Scientist: The target is a PDEase domain-containing protein from Naviculales, possibly just one domain of it. Where does our nanobody sit?

Colleague: On a largely helical surface rich in aromatic and aliphatic side chains, with acidic residues and a loop alongside. Every structure and binding effect we discuss is computed, not measured.

Scientist: The target sequence is: MQHWHVYRKWNEKFFRECYKAYQDGRAEQNPVDGWYKGEIGFFDFYIIPLAKKLKECGVFGKSSDEYLNYAMTNRKEWERRGEEVVAEMVQSFHSKE

The starting nanobody is: QVQLQESGGGLVQAGGSLRLSCAASGNPFFLIKMGWYRQAPGKEREFVAGIIRIFALYADSVKGRFTISRDNAKNTVYLQMNSLKPEDTAVYYCAAFRYFDAEDYWGQGTQVTVSS

Backbone model:
Amino acid sequence: MQHWHVYRKWNEKFFRECYKAYQDGRAEQNPVDGWYKGEIGFFDFYIIPLAKKLKECGVFGKSSDEYLNYAMTNRKEWERRGEEVVAEMVQSFHSKE
Amino acid sequence: QVQLQESGGGLVQAGGSLRLSCAASGNPFFLIKMGWYRQAPGKEREFVAGIIRIFALYADSVKGRFTISRDNAKNTVYLQMNSLKPEDTAVYYCAAFRYFDAEDYWGQGTQVTVSS
Repeated sequence: MQHWHVYRKWNEKFFRECYKAYQDGRAEQNPVDGWYKGEIGFFDFYIIPLAKKLKECGVFGKSSDEYLNYAMTNRKEWERRGEEVVAEMVQSFHSKE
Repeated sequence: QVQLQESGGGLVQAGGSLRLSCAASGNPFFLIKMGWYRQAPGKEREFVAGIIRIFALYADSVKGRFTISRDNAKNTVYLQMNSLKPEDTAVYYCAAFRYFDAEDYWGQGTQVTVSS
């Protein structure tokens, strides 16, 4: 897991792929309608439980604490700003013309 | 390292159906996208379908006929292939992608053959 700025770059990369597919008729679901809550679920049901399990097993040693800390920090920041981030990504997508 | 294992390929008549499965093992951490590509003899590998978390994406040639789904608890992706055509004959490869990793992960492929 990485700093917020790096996480956001990767998040936008995948959002744009989904959104372009939807705009082109190659996807049934508009990612705007579920991206915010979907990322909350990704953190809560996949990323954070996995990071906690890795910490318990000691796979990364003391680096396991940093990994979990990055995950929880990004989760909190996404909760605070995620809807705004999604809106910005949509506007950015259409402004590149 | 992520290892991908495909299954479910085979021979089927035109108009029939097959379901492909791909299980991820090893270190399948942070798999954000899983998907299917295919390659027919003498042709380039082409995208078929992908799923980014819950969002399914399709190539135009398969939309409406193929359905991708994912079981995160099993780190497994499925491709339900309906209304199969001879043009769908190819080796189908599973691929996986994760956050913060520029490396793509690929399975060995499974053959799908659609006869007239």

Numbering runs sequentially along each chain, without an antibody scheme. Each trial alters the parent, our best binder so far. The first is Ile32Leu in CDR1, where isoleucine rests against target Phe14 and Phe42.

Colleague: It is predicted to destabilize the complex, so we keep isoleucine. Leucine reaches both rings, but binder Arg53 loses its hydrogen bond to the backbone of target Gly38. Isoleucine's branching may fit better here.

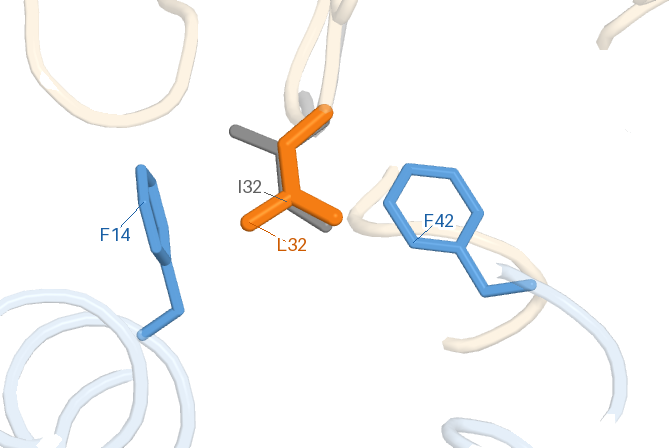
Ile32Leu beside target Phe14 and Phe42, with the old side chain gray, the new one orange and target residues blue. The close-ups each come from a single predicted structure, whose polar contacts are dashed; the discussion ignores those that don't recur across predictions.

Scientist: What about Tyr99Phe in CDR3? The tyrosine contacts target Tyr7, Trp10, Asn11, Phe14 and Phe42, and hydrogen-bonds to Glu39.

Colleague: Predicted stability is about the same, and the parent stays. Phenylalanine keeps the packing without the hydrogen bond, suggesting the ring matters more than the hydroxyl.

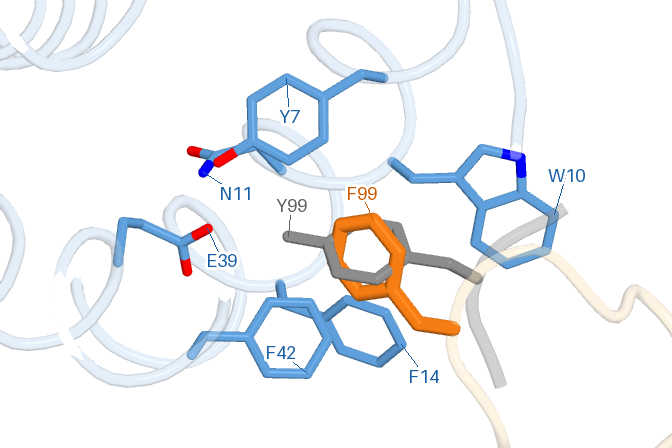
Tyr99Phe among target Tyr7, Trp10, Phe14, Glu39 and Phe42.

Scientist: And Ile52Tyr in CDR2, where isoleucine touches target Phe14, Glu17 and Cys18?

Colleague: No real change is predicted, so it isn't adopted. The pose shifts, and tyrosine meets target Trp10, Phe14, Trp35 and Phe42 while hydrogen-bonding to Glu39. Binder Tyr58 loses its backbone bond to target Arg26, so gains and losses may cancel.

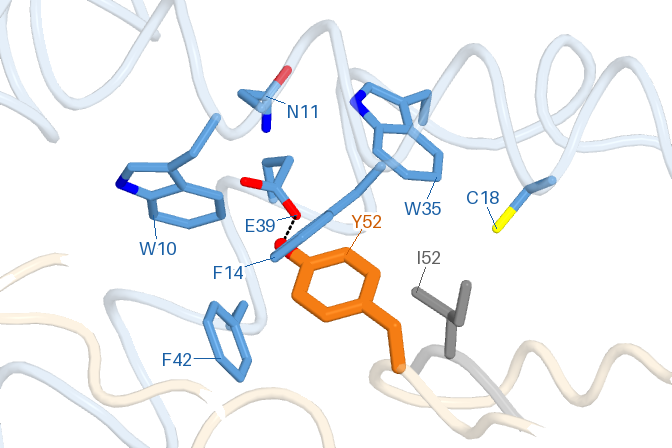
Ile52Tyr with target Trp10, Phe14, Trp35, Glu39 and Phe42.

Scientist: Next is Arg53Leu/Phe55Tyr/Phe100Leu. Arg53 lies against target Trp35 and Phe42 and forms a salt bridge with Glu39. Phe55 sits among target Cys18, Gln29, Pro31, Gly34 and Trp35, and Phe100 covers the target's N-terminal stretch.

Colleague: The set is predicted to be neutral, and the parent stands. Leu53 keeps the aromatic neighbors without the salt bridge, Tyr55 keeps most contacts, and Leu100 touches only target Val6 and Tyr7. Opposing effects could be hidden here.

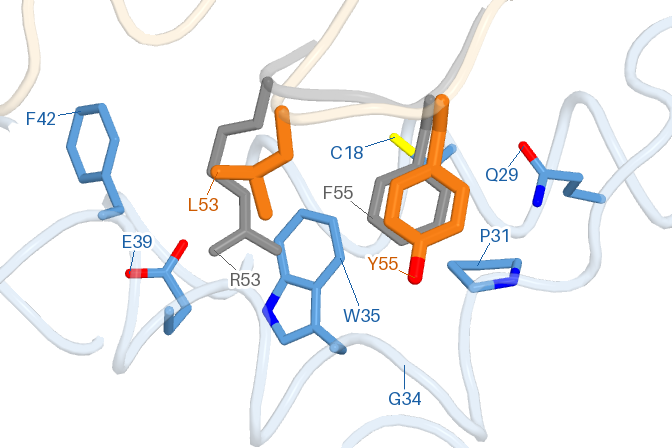
Phe55Tyr and Arg53Leu near target Cys18, Pro31, Trp35, Glu39 and Phe42.

Scientist: How about Leu31Phe/Ile52Arg/Phe100Tyr? Leu31 grazes target Phe42 and Tyr46, Ile52 lies by Phe14 and Cys18, and Phe100 reaches Tyr7 and Trp10.

Colleague: These are predicted to destabilize the complex severely, and no reliable pose emerges. Burying arginine's charge at position 52 could be responsible, but it isn't tested alone.

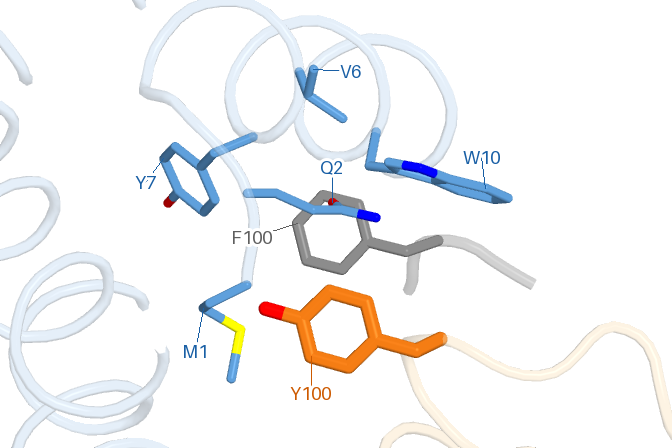
Phe100Tyr near target Met1, Gln2, Val6, Tyr7 and Trp10.

Scientist: Then Tyr99Lys alone, replacing the ring that sits among the target's aromatics and bonds to its Glu39?

Colleague: Strong destabilization is predicted, with no dependable placement of the binder. Although lysine could in principle pair with glutamate, a flexible, charged chain probably cannot replace a ring in this hydrophobic pocket.

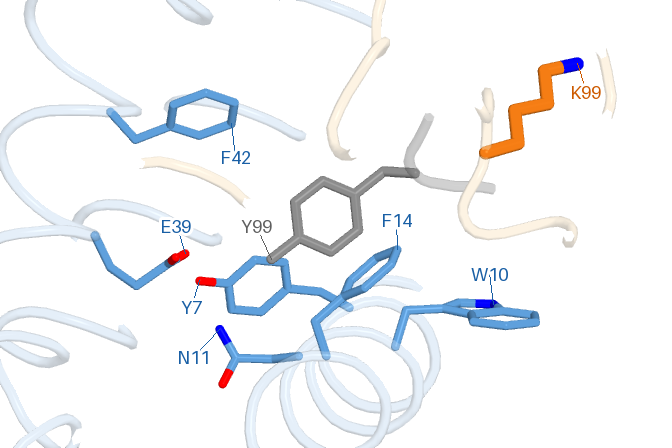
Tyr99Lys with target Tyr7, Trp10, Phe14, Glu39 and Phe42.

Scientist: What does Phe100Leu do by itself? The phenylalanine touches target Met1, Gln2, Val6, Tyr7 and Trp10.

Colleague: It leaves predicted stability essentially unchanged and isn't kept. Leucine lies against target Phe60 and Tyr67 instead, with backbone hydrogen bonds to Met1 and Gln2, while binder Tyr99 loses some packing. CDR3 seems able to settle in more than one way.

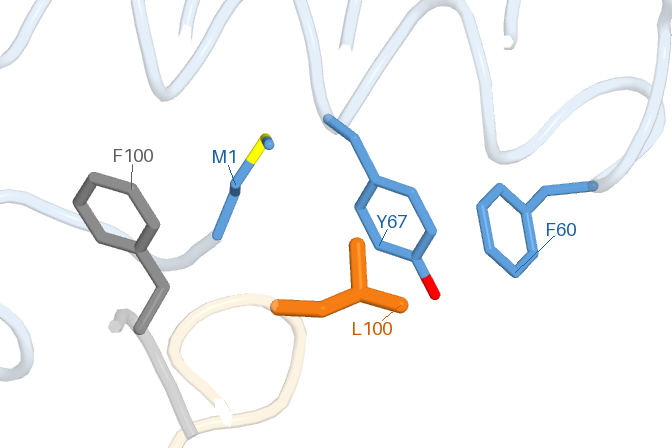
Phe100Leu with target Met1, Phe60 and Tyr67, the old binder laid onto the new pose.

Scientist: And Arg53Gly/Tyr99Phe/Asp101Thr? Arg53 and Tyr99 both engage target Glu39 and Phe42, while Asp101 brushes Trp10.

Colleague: The prediction is a heavily destabilized complex without a trustworthy pose. Tyr99Phe alone is tolerated, so I suspect the space left by glycine, though threonine or the combined loss of both Glu39 partners could contribute.

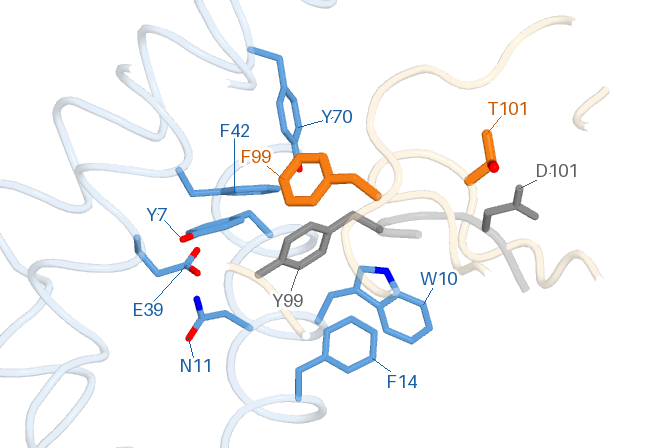
Tyr99Phe and Asp101Thr near target Tyr7, Trp10, Glu39, Phe42 and Tyr70.

Scientist: Now Phe55Tyr alone, where the ring lies among target Cys18, Gln29, Pro31, Gly34 and Trp35?

Colleague: This substitution is predicted to stabilize the complex, and the variant becomes the parent. Tyrosine keeps those neighbors except Gly34 and gains no hydrogen bond, so the contacts don't explain the improvement.

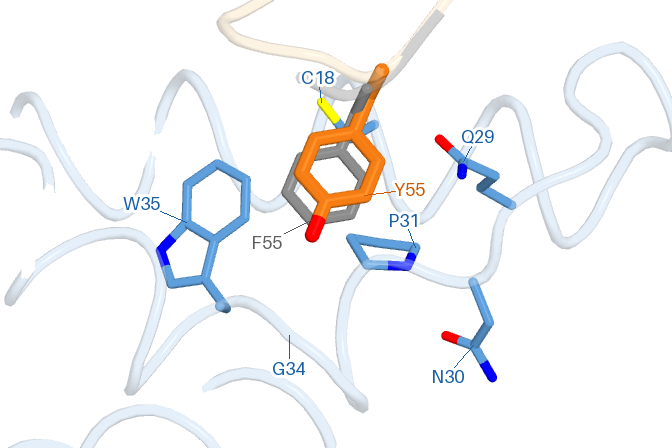
Phe55Tyr amid target Cys18, Gln29, Pro31, Gly34 and Trp35.

Scientist: From there, Ile54Asp/Tyr55Glu/Tyr99Gln? Ile54 skims target Gln29, Tyr55 lies against Pro31 and Trp35, and Tyr99 occupies the aromatic pocket.

Colleague: Together they are predicted to destabilize the complex greatly, leaving the pose uncertain. Trading two packed rings for polar chains probably costs hydrophobic contact, and the new acids may repel the target's glutamates.

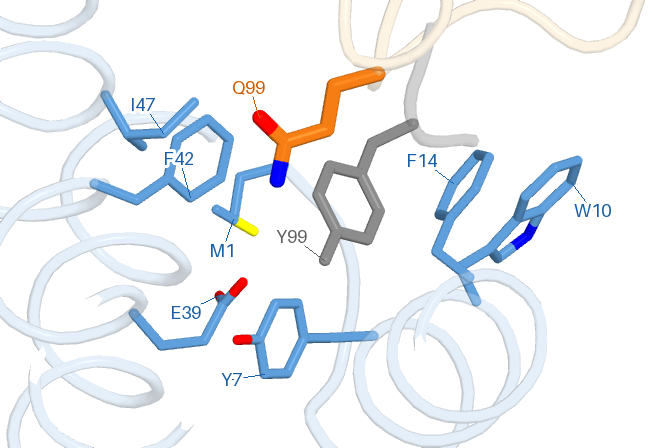
Tyr99Gln near target Tyr7, Trp10, Phe14, Glu39 and Phe42.

Scientist: What about Phe29Arg/Ile32Ser/Tyr99Phe? Phe29 contacts target Leu50, Leu54, Phe60 and Tyr67, Ile32 touches Phe14, and Tyr99 still bonds to Glu39.

Colleague: A less stable complex is predicted, so we retain the parent. Arg29 keeps only target Phe60, Ser32 still touches Phe14, and Phe99 preserves the ring's packing. The likelier cause is making two hydrophobic CDR1 positions polar.

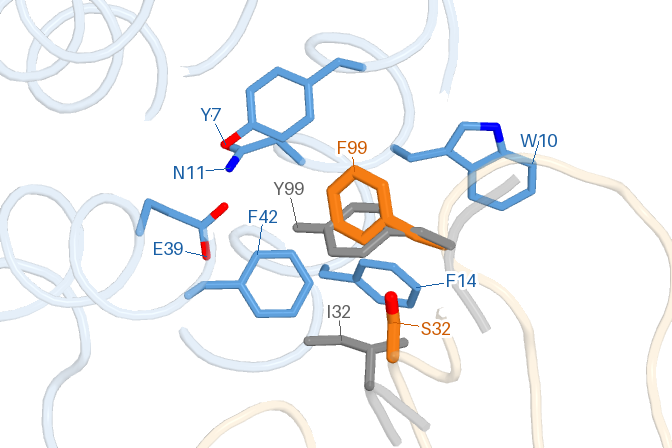
Tyr99Phe and Ile32Ser with target Tyr7, Trp10, Phe14 and Phe42.

Scientist: And Phe29Leu/Ala56Pro/Tyr99Val? Phe29 and Tyr99 have those same contacts, and Ala56 is just within reach of target Arg26 and Ala27.

Colleague: This trial is predicted to destabilize the complex as well. Leu29 retains only target Leu50 and Leu54, Val99 only Trp10 and Phe42, and proline hardly engages. Hydrophobicity without enough size may be insufficient, though proline could also disturb CDR2.

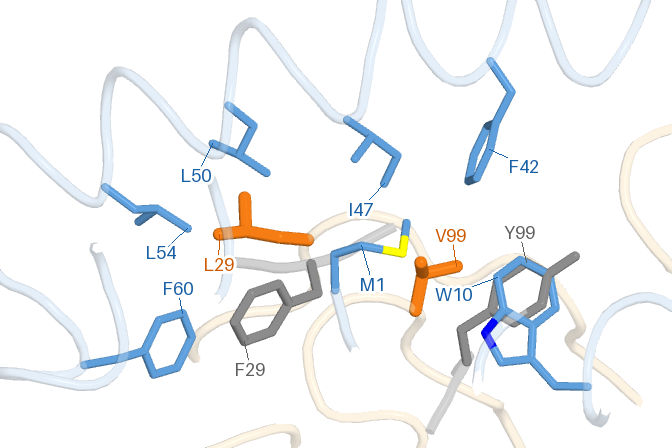
Tyr99Val and Phe29Leu near target Trp10, Phe42, Leu50, Leu54 and Phe60.

Scientist: Next, Arg53Tyr/Ile54Arg/Ala56Lys. In this parent, Arg53 touches target Gly38 and pairs with Glu39, while Ile54 and Ala56 only graze the target loop.

Colleague: The three are predicted to stabilize the complex, and all carry forward. Tyr53 lies against target Trp35 and Phe42 and hydrogen-bonds to Glu39, which plausibly suits a spot both aromatic and acidic. Arg54 and Lys56 remain peripheral, but their charge may help, so tyrosine can't take sole credit.

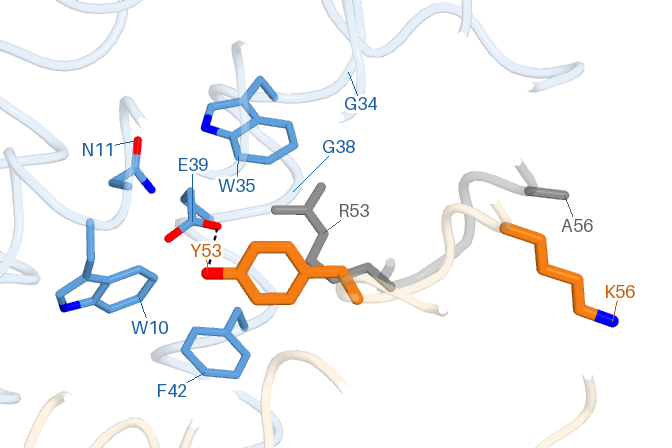
Arg53Tyr and Ala56Lys, with target Trp35, Gly38, Glu39 and Phe42.

Scientist: Then Phe30Leu/Tyr53Phe/Asp101Leu? Phe30 contacts target Tyr46, Ile47, Leu50 and Leu54, and its backbone bonds to Tyr46. Tyr53 bonds to target Glu39, and Asp101 brushes Gln2 and Tyr67.

Colleague: Destabilization is predicted, and we discard the set. Leu30 keeps the backbone bond with less packing, Phe53 loses target Glu39, and Leu101 makes little contact. The missing hydroxyl is a plausible cause, though not an isolated one.

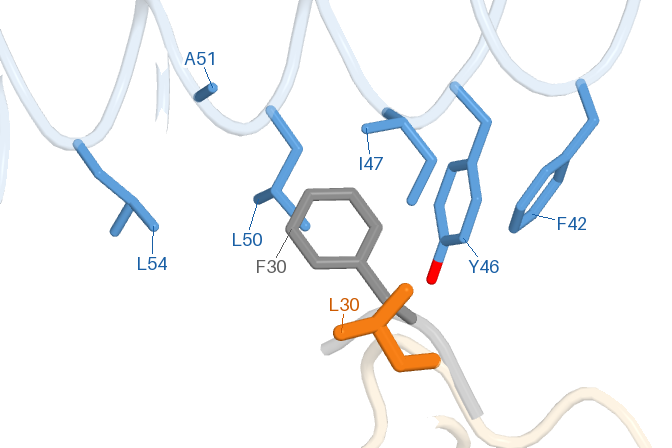
Phe30Leu beside target Tyr46, Ile47, Leu50 and Leu54.

Scientist: How about Lys33Glu/Arg54Asn/Tyr58Gly? Lys33 touches target Phe14 and forms a salt bridge with Glu17, Arg54 skims Gln29, and Tyr58 bonds backbone to backbone with Arg26.

Colleague: They are predicted to destabilize the complex, so the parent stays. Gly58 keeps the backbone bond and Asn54 remains marginal. Glu33 loses the salt bridge and puts like charges close together, which is the likeliest explanation.

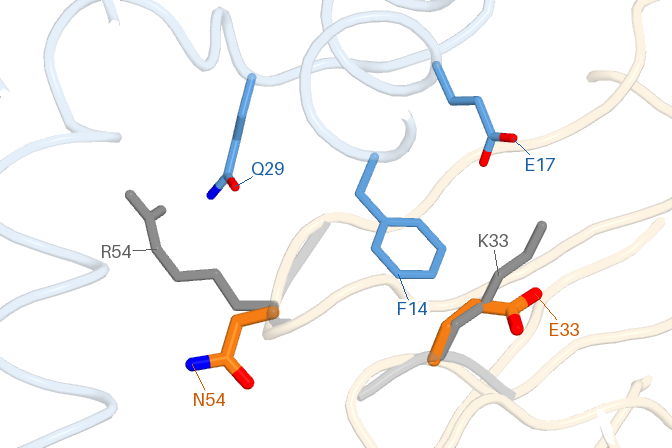
Lys33Glu and Arg54Asn with target Phe14, Glu17 and Gln29.

Scientist: And Tyr53His/Tyr58Asp/Phe100Asp? Tyr53 and Tyr58 bond to target Glu39 and Arg26 respectively, and Phe100 now rests on Ala51, Phe60 and Tyr67.

Colleague: Here the predicted destabilization is large. His53 preserves tyrosine's contacts and Asp58 keeps the backbone bond, but Asp100 retains only target Tyr67. Placing a carboxylate on that hydrophobic patch is probably costly.

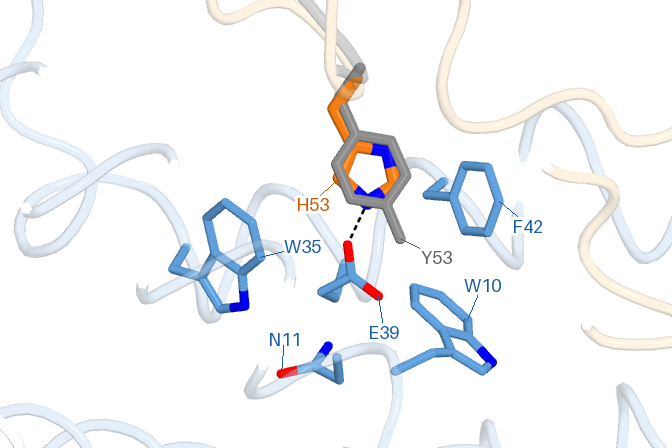
Tyr53His near target Trp10, Trp35, Glu39 and Phe42.

Scientist: What of Ile32His/Ile52Thr/Phe97Leu? All three original residues touch target Phe14. Ile32 also reaches Trp10 and Phe42, Ile52 reaches Glu17 and Cys18, and Phe97 reaches Trp10.

Colleague: The complex is predicted to be far less stable, with no credible pose. Two polar replacements and a lost ring probably undo the hydrophobic cluster around target Phe14.

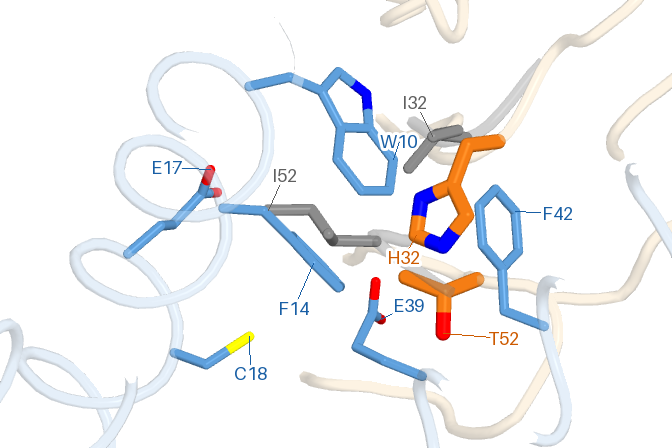
Ile32His and Ile52Thr near target Trp10, Phe14, Cys18 and Phe42.

Scientist: And Phe30Gly/Tyr58Arg/Tyr99Phe? Phe30 covers target Tyr46, Ile47, Leu50 and Leu54, and Tyr58 bonds to Arg26. Tyr99 now touches target Gln2, Tyr7, Trp10, Phe42 and Ile47.

Colleague: This combination is predicted to stabilize the complex and becomes the parent. Gly30 and Arg58 keep the backbone bonds. Phe99 leaves target Gln2 and adds Phe43, Tyr70 and Ala71, while binder Phe100 gains target Leu50 and Leu54. Removing the ring at 30 may make room for CDR3. Tyr99Phe alone is neutral in the starting design, so any benefit from it seems to depend on context.

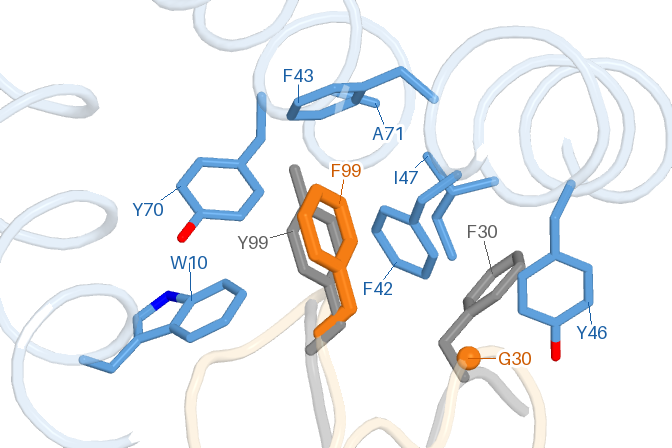
Tyr99Phe and Phe30Gly with target Trp10, Phe42, Phe43, Tyr46, Ile47 and Tyr70.

Scientist: Which design is best overall?

Colleague: That last one, carrying Phe30Gly/Arg53Tyr/Ile54Arg/Phe55Tyr/Ala56Lys/Tyr58Arg/Tyr99Phe. Its complex is predicted to be much more stable than the starting one, and the interface is modelled with confidence.

Its sequence is: QVQLQESGGGLVQAGGSLRLSCAASGNPFGLIKMGWYRQAPGKEREFVAGIIYRYKLRADSVKGRFTISRDNAKNTVYLQMNSLKPEDTAVYYCAAFRFFDAEDYWGQGTQVTVSS

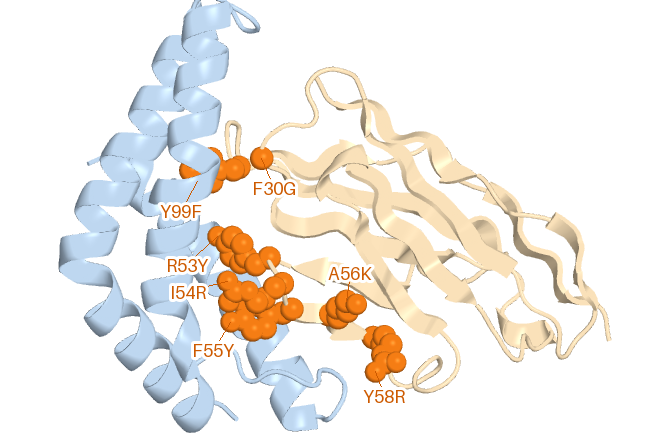
The whole final complex, with the target pale blue, the binder pale orange and side chains that differ from the start as orange spheres.

Scientist: So what does this target want from a binder?

Colleague: The predictions favor a broad hydrophobic face. Binder Ile32, Ile52 and Phe97 surround target Phe14, an aromatic ring at 99 sits by target Trp10 and Phe42, and binder Phe29 and Phe100 cover target Leu50 and Leu54. Tyrosine suits binder position 55, beside target Pro31 and Trp35.

They also favor partners for the target's acids: binder Lys33 for Glu17, and a hydrogen-bonding ring such as Tyr53 for Glu39. Binder positions 30 and 58 hydrogen-bond through their backbones, and the best design has glycine and arginine there.

They disfavor lysine at 99 and leucine at 32. With less certainty, since these substitutions come in groups, they argue against an acid at 33, 55 or 100, polar residues in the cluster around target Phe14, and smaller side chains at 29 and 99.